# Tracing substitutions in a minibinder against a DUF503 protein

The target is a DUF503 domain-containing protein from unclassified Spirochaetota.

Target sequence: MKVLVSKLVFIIPYSSSLKDKRNIIRAIKDRVWSKFRASISEVEEQNSIQRAVLGLVYVSNDSKLLESLLSKIIDMLETSFPGLIHDYEYYVETH

Starting binder: DLSPLQYVRLKKKVFDRYAREDPDIEKFFDPEMYAEVKRGYEELKKRNPGISDEEAMEIVMREMIEVVRRKMEEERARQ

This is the structural model for those sequences.
């Protein structure tokens, strides 16, 4: 069993309140779930108006599939929410 | 041809150099401008296959940074 574990770092320079950030983060989470069924939640920077770190996990038996999935998620996010992704990290755990 | 993961890292690398010099430029970069950077990068790489990834990103990002600086000047003139 292999698990993709990723942190996605977002910066939203035009966000002026926690409400603004929460609305944008909700849209991101909903889109990732609806299109990819990847579990995703805000895991760091909850009190930041302009930054968010979202944690993402997915399970498979194929690590190439998991890396391809992350690539597709990042591509969708760059298309649907241009410029908001600041950085990412990931690894694939084997269990 | 860059994967989506590699594109994000290249964009960050080049943008951060400009943002270090003038941190306010980030506030004026909206999603449409980032989309234009992506389209311009892809077009430049397509038209110039021998250009390096970093040089292509530098060219398109510099052009967009000039647009952003004009917006900052206009906003300052209104205040």
């Amino acid at each position: 069993m292999k698990v993709l574990v990723s942190k996605l770092v977002f910066i939203i320079p035009y966000s002026s309140s926690l409400k603004d950030k929460r609305n944008i983060i909700r849209a991101i989470k909903d889109r990732v779930w609806s299109k990819f069924r990847a579990s995703i939640s805000e895991v760091e920077e909850q009190n930041s108006i302009q930054r968010a770190v979202l944690g993402l996990v997915y399970v498979s038996n194929d690590s190439k599939l998991l890396e391809s999935l992350l690539s597709k998620i990042i591509d969708m996010l760059e298309t649907s929410f241009p410029g908001l992704i600041h950085d990412y990290e990931y690894y694939v755990e084997t269990h | 041809d860059l994967s989506p993961l590699q594109y994000v890292r290249l964009k960050k690398k080049v943008f951060d150099r400009y943002a270090r010099e003038d941190p306010d430029i980030e506030k004026f970069f909206d999603p449409e401008m980032y989309a234009e950077v992506k389209r311009g990068y892809e077009e430049l790489k397509k038209r110039n296959p021998g250009i390096s990834d970093e040089e292509a990103m530098e060219i398109v990002m510099r052009e967009m940074i000039e647009v952003v600086r004009r917006k900052m000047e206009e906003e300052r003139a209104r205040q």

All structures and outcomes here are computed predictions, and none has been confirmed by experiment.

## Round 1: Pro31→Ala

Pro31, in the binder's third helix, rests against the target's loop residue Tyr14. Put simply, Pro31→Ala is predicted to make the binder stick less tightly, so the starting design remains the current lead.

The variant has no reliable placement on the target, which leaves its contacts unknown. Proline rings often pair well with aromatic rings, and alanine's methyl group may offer Tyr14 too little surface.

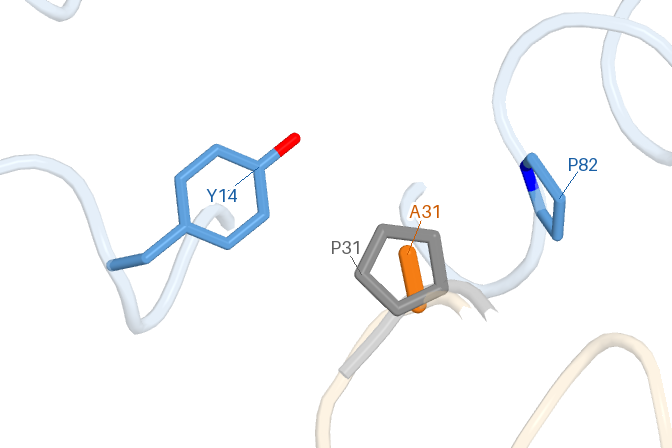
Pro31→Ala beside target Tyr14 and Pro82, with the old side chain in gray, the new one in orange and the target's residues in blue. These views use one predicted model apiece and draw its polar contacts as dashes; a bond that most other predictions lack is treated as absent in the text.

## Round 2: Arg9→Gly + Tyr34→Ser

Arg9, in the binder's first helix, forms a salt bridge with target Asp87, lies against target Tyr88 and hydrogen-bonds to that tyrosine's backbone. Binder Tyr34, in the third helix, covers the target's loop at Pro82 and Gly83. Given both substitutions, the model expects greatly diminished binding, and the pair is dropped.

No dependable arrangement of the complex emerges. Glycine removes a charge and tends to destabilize helices, while serine gives up a broad ring. Either could be costly, and this round cannot separate them.

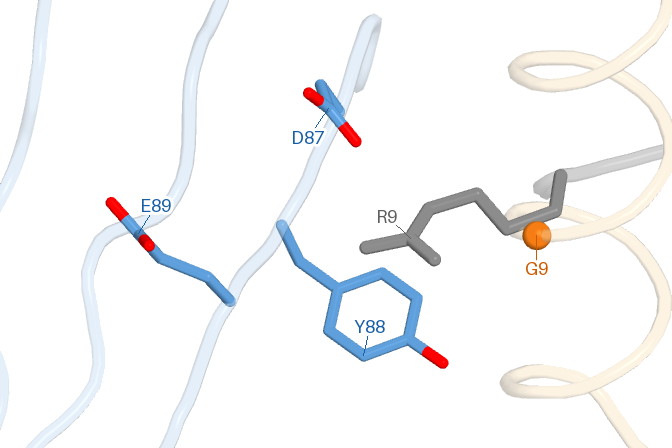
Arg9→Gly with target Asp87, Tyr88 and Glu89.

## Round 3: Tyr34→Lys

Binder Tyr34, whose ring lies over target Pro82 and Gly83, now changes alone. Tyr34→Lys seems to hurt predicted binding severely and is not kept.

The model cannot settle where this variant sits. Proline and glycine present an uncharged patch that probably suits a flat ring. Lysine is narrow, flexible and charged, so like serine it would make a poor cover.

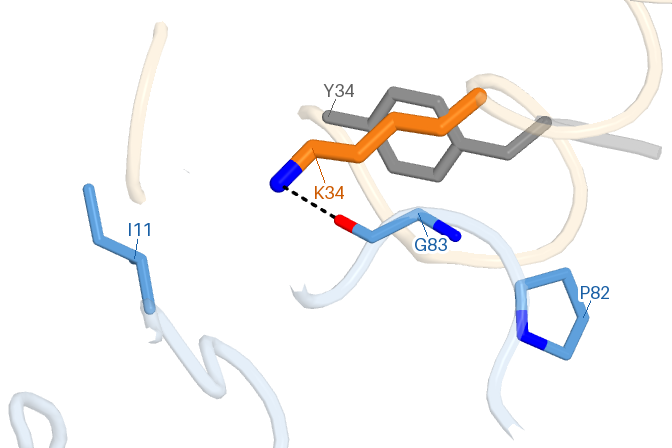
Tyr34→Lys with target Ile11, Pro82 and Gly83.

## Round 4: Leu5→Phe

Leu5, near the start of the binder's first helix, nestles among target Leu70, Ile74 and Tyr88 and has a backbone hydrogen bond with Tyr88. For Leu5→Phe, predicted binding is about steady, and the current lead stays.

Phenylalanine touches the same target residues and also reaches Ser71 and Tyr90, but the hydrogen bond no longer appears. This hydrophobic patch between a target helix and strand seems to have room for a ring. The wider contact may merely offset the lost bond.

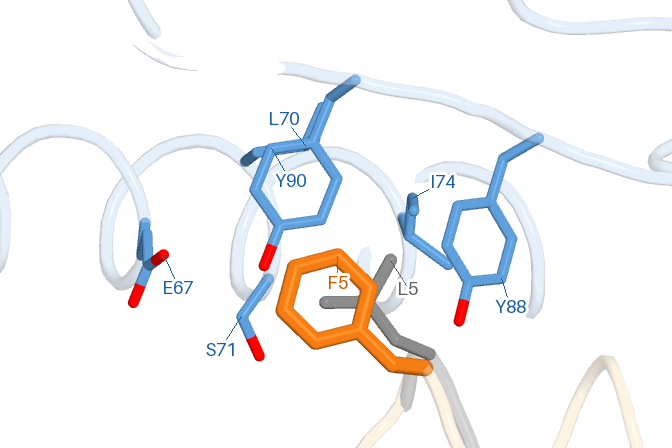
Leu5→Phe among target Leu70, Ser71, Ile74, Tyr88 and Tyr90.

## Round 5: Lys11→Trp

Lys11, in the binder's first helix, makes a salt bridge with Glu78 on a target helix. Lys11→Trp is expected to weaken the complex substantially, so it is set aside.

The prediction gives no trustworthy geometry. Tryptophan cannot supply a positive charge to pair with the glutamate, and its rigid bulk may also fit badly where a slender chain lay.

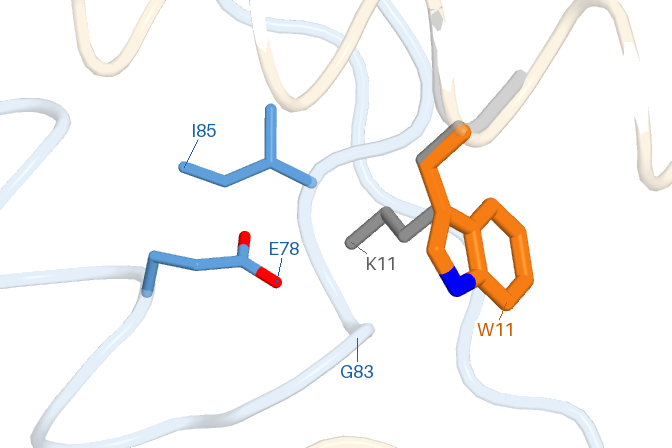
Lys11→Trp laid onto the earlier design's pose, with target Glu78, Gly83 and Ile85.

## Round 6: Val8→Trp

Val8, also in the binder's first helix, is tucked against target Ile85 and Tyr88. With Val8→Trp, the binder is predicted to underperform the current lead by a wide margin, and valine stays.

How the variant would dock is uncertain. Both side chains are hydrophobic, so size is the likely problem: tryptophan in a space fitted to valine could push the helix away from the target.

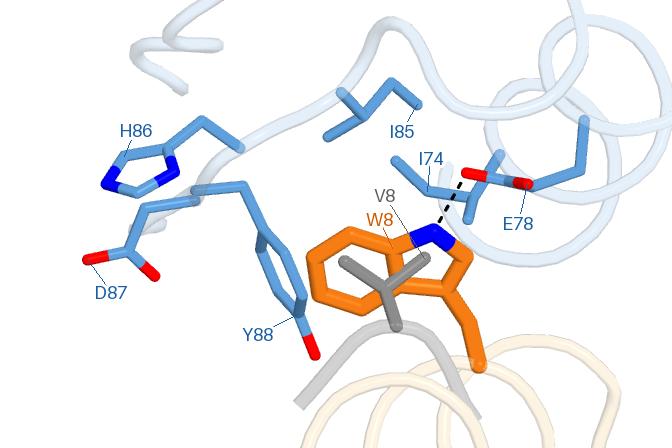
Val8→Trp surrounded by target Ile74, Glu78, Ile85, Asp87 and Tyr88.

## Round 7: Arg9→Ser

Binder Arg9 pairs with target Asp87 and engages both the ring and the backbone of target Tyr88. Put simply, Arg9→Ser loosens the binder's predicted grip, and it is not adopted.

There is no convincing pose to inspect. Serine can form hydrogen bonds, but it is short and uncharged, so it probably cannot stand in for arginine along the target's strand. Position 9 evidently matters even when Tyr34 is intact.

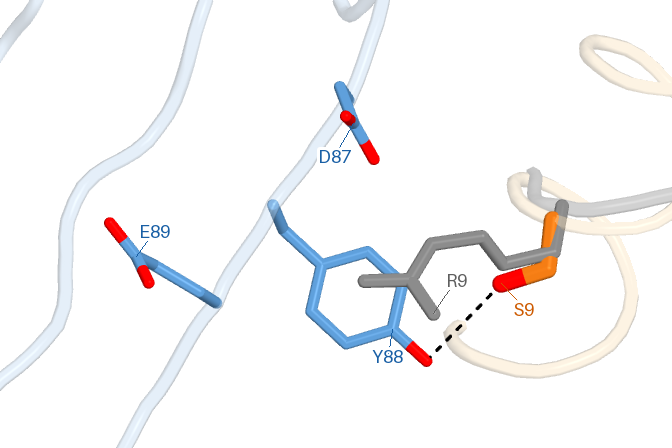
Arg9→Ser facing target Asp87, Tyr88 and Glu89.

## Round 8: Lys38→Leu

Lys38, in the binder's third helix, leans against target Glu78. Given Lys38→Leu, the model expects diminished binding, and lysine is retained.

The variant's position on the target is unresolved. Although the lysine makes no salt bridge in the starting design, its charge probably complements this acidic stretch of the target. Leucine offers only a nonpolar surface.

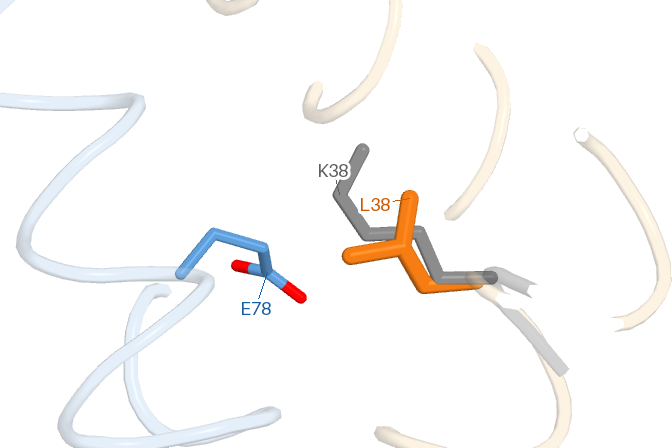
Lys38→Leu near target Glu78.

## Round 9: Lys12→Glu + Glu26→Val

Lys12, in the binder's first helix, lies along target His86 and Asp87, while Glu26, in its second helix, touches target Ile11. Together, the substitutions seem to hurt predicted binding, and neither is kept.

The model finds no secure fit. A glutamate at position 12 might be repelled by target Asp87, and valine is less comfortable in a helix than glutamate. The loss cannot be assigned to either alone.

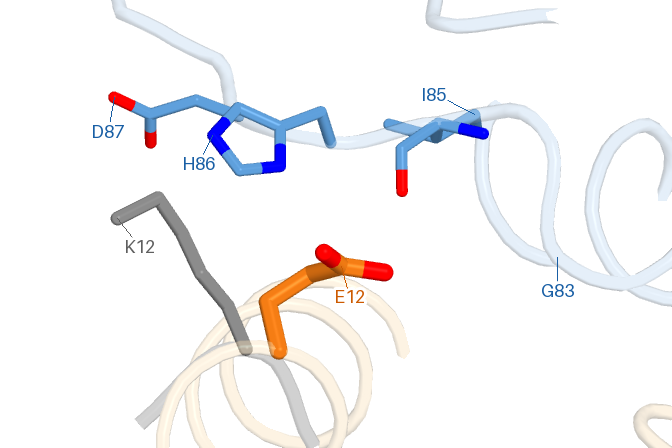
Lys12→Glu with target Gly83, Ile85, His86 and Asp87.

## Round 10: Arg9→Lys

Binder Arg9 reaches across to the target's strand at Asp87 and Tyr88. For Arg9→Lys, computed binding holds roughly level, so the current lead keeps its arginine.

Lysine reproduces the salt bridge to Asp87, the hydrogen bond to the Tyr88 backbone and the contact with Tyr88 itself. Set beside serine and glycine, this suggests that the site needs reach and a positive tip, which either basic residue can supply in this design.

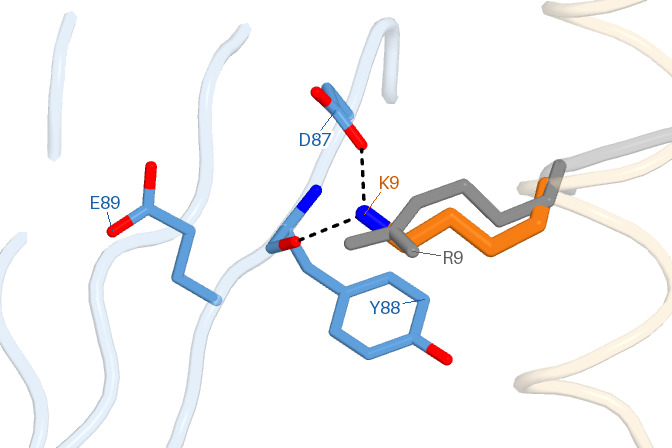
Arg9→Lys alongside target Asp87, Tyr88 and Glu89.

## Round 11: Lys11→Phe

Binder Lys11 is the salt-bridge partner of target Glu78. Lys11→Phe is expected to weaken the complex greatly and is discarded.

The bound arrangement is again in doubt. Phenylalanine is smaller than tryptophan yet fares similarly, which points toward the missing charge as a shared cause. Both are bulky rings, however, so poor fit remains possible.

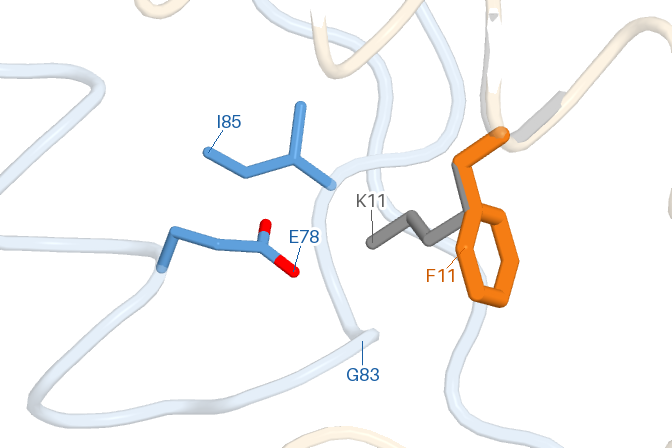
Lys11→Phe laid onto the earlier design's pose, near target Glu78, Gly83 and Ile85.

## Round 12: Pro31→Gln

Binder Pro31 sits against target Tyr14. With Pro31→Gln, the binder is predicted to perform much like the current lead, which stays in place.

Glutamine keeps that contact, adds a hydrogen bond to Tyr14 and extends to target Pro82 and Leu84. Proline is therefore replaceable. A longer chain with a polar tip may compensate for the ring in a way that alanine cannot.

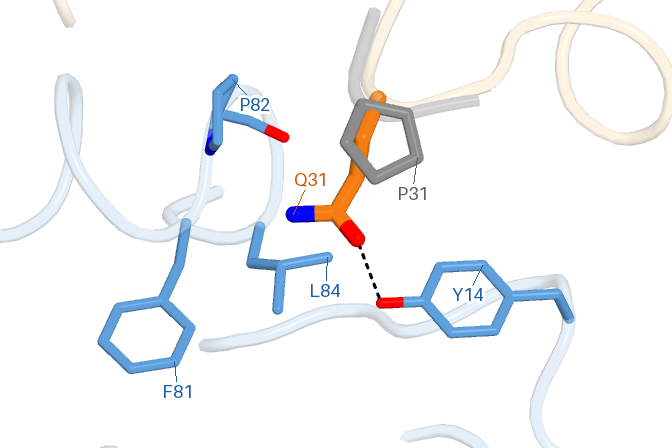
Pro31→Gln with target Tyr14, Phe81, Pro82 and Leu84.

## Round 13: Asp16→Glu + Glu26→Ala

Asp16, in the binder's first helix, only grazes target His86, and binder Glu26 touches target Ile11. Put simply, the pair is predicted to make the binder stick more tightly, and this variant becomes the current lead.

Glu16 still just brushes His86, while Ala26 meets target Pro13 in place of Ile11. Elsewhere, binder Leu5 gains contact with target Tyr90. Glutamate suits helices better than aspartate, and alanine removes a charge from beside nonpolar target residues. Either might help the binder settle, but neither has been tried alone.

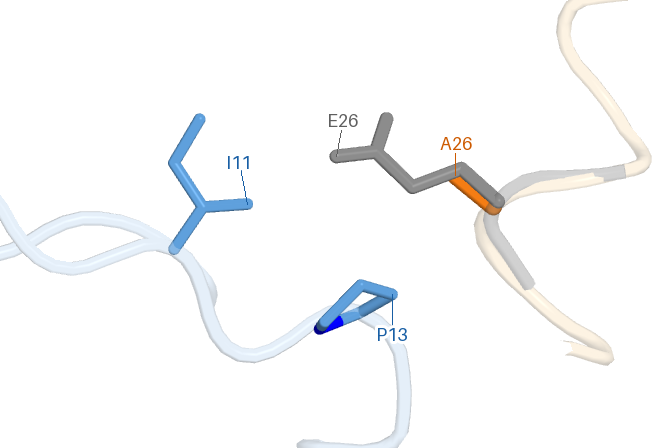
Glu26→Ala near target Ile11 and Pro13.

## Round 14: Arg9→Lys + Pro31→Leu

In the current lead, binder Arg9 retains its links to target Asp87 and Tyr88, and binder Pro31 touches target Tyr14 and Pro82. Given these substitutions, the model expects diminished binding, and the pair is not carried forward.

No pose can be trusted for this variant. Lysine was tolerated in round 10, so suspicion falls on leucine, which has neither proline's compact ring nor glutamine's polar tip. That is tentative, because the surrounding design has since changed.

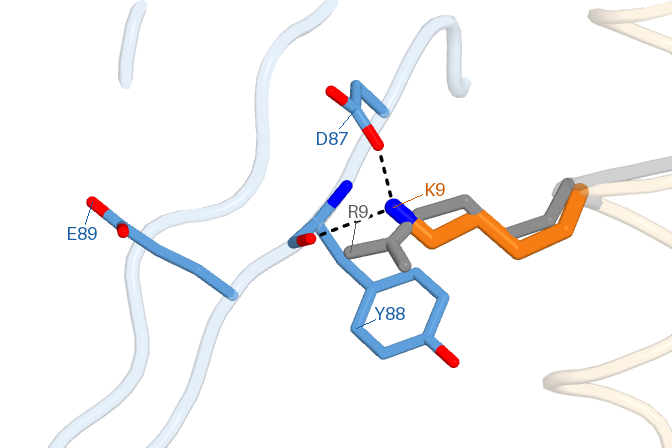
Arg9→Lys beside target Asp87, Tyr88 and Glu89.

## Round 15: Leu5→Val

Binder Leu5 now contacts target Leu70, Ser71, Ile74, Tyr88 and Tyr90 and keeps its backbone hydrogen bond with Tyr88. Leu5→Val seems to hurt predicted binding badly, so leucine stays.

The model cannot place the variant with any assurance. Valine is shorter and branches close to the backbone, so it probably fails to fill the patch. Since phenylalanine was tolerated, the site appears to need reach as well as hydrophobicity.

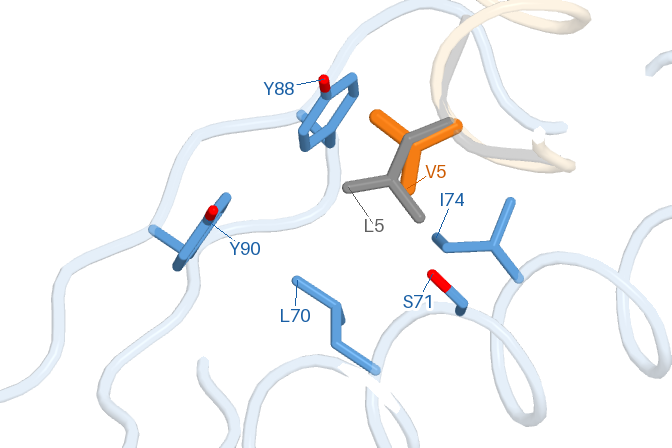
Leu5→Val among target Leu70, Ser71, Ile74, Tyr88 and Tyr90.

## Round 16: Gln6→Leu

Gln6, in the binder's first helix, makes only glancing contact with target Tyr88. For Gln6→Leu, predicted binding is higher, and the variant becomes the current lead, still carrying Glu16 and Ala26.

Leucine is just as peripheral, but its neighbors shift. Binder Lys11 gains a hydrogen bond to the backbone of target Ile85, and binder Lys12 forms a salt bridge with target Asp87. Binder Val8 trades target Ile85 for Asp87, while binder Leu5 loses target Ser71 and Tyr90. Leucine's own contacts do not explain the gain, which may come from a steadier or subtly reseated helix.

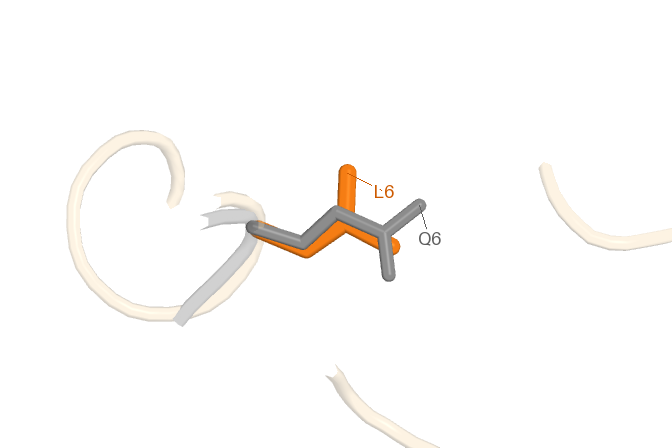
Gln6→Leu, with no target residue close enough to be drawn.

## Round 17: Tyr34→Trp

In the current lead, binder Tyr34 has moved from its starting contacts: it hydrogen-bonds to target Asp75 and rests against target Glu78. Tyr34→Trp is expected to strengthen the complex greatly, and it is kept.

Tryptophan lies over target Pro82 and Gly83, where tyrosine began. Its broader ring system probably covers this loop better, consistent with the poor showing of lysine and of the serine-containing pair.

Other contacts adjust too. Binder Asp1 gains a backbone hydrogen bond with target Ser71, binder Leu2 meets target Glu67, and binder Leu5 regains Ser71. Binder Pro4 leaves target Ile74, while target Asp87 loses its contact with binder Val8 and its salt bridge with binder Lys12.

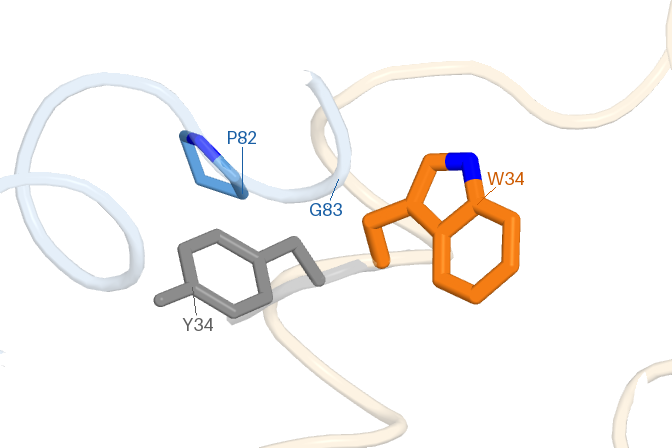
Tyr34→Trp with target Pro82 and Gly83, showing the old binder laid onto the new pose.

## The resulting design

The best design overall carries Gln6→Leu + Asp16→Glu + Glu26→Ala + Tyr34→Trp. It is predicted to bind far better than the starting binder, and its interface is modelled with confidence.

Final binder: DLSPLLYVRLKKKVFERYAREDPDIAKFFDPEMWAEVKRGYEELKKRNPGISDEEAMEIVMREMIEVVRRKMEEERARQ

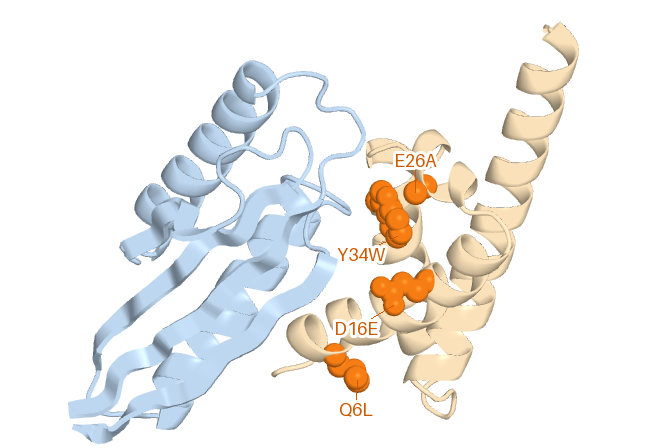
The whole final complex, with the target in pale blue, the binder in pale orange and side chains that differ from the start as orange spheres.

## What this target wants from a binder

The predictions favor a first helix that combines fitted hydrophobic residues with long, positive ones. Binder position 5 needs leucine or phenylalanine to reach target Leu70, Ile74 and Tyr88, while position 8 suits a compact valine against target Ile85 and Tyr88. Arginine or lysine at position 9 pairs with target Asp87, and lysine at 11 with target Glu78. Binder Lys12 also lies near Asp87, though it was never changed alone.

On the binder's third helix, the predictions favor a broad aromatic at position 34, with tryptophan the best tried, over target Pro82 and Gly83. Proline or glutamine at 31 suits target Tyr14. Lysine is preferred at 38, where it finally forms a salt bridge with target Asp75. At the margins, Leu6 and the Glu16 and Ala26 pair are favored for less certain reasons.

The predictions argue against short side chains at binder positions 5, 9 and 31, tryptophan at 8, aromatic rings at 11, lysine at 34 and leucine at 38. Negative charge facing the target's acidic residues also deserves caution: binder Glu42 remains close to target Asp75, a possible repulsion left untested.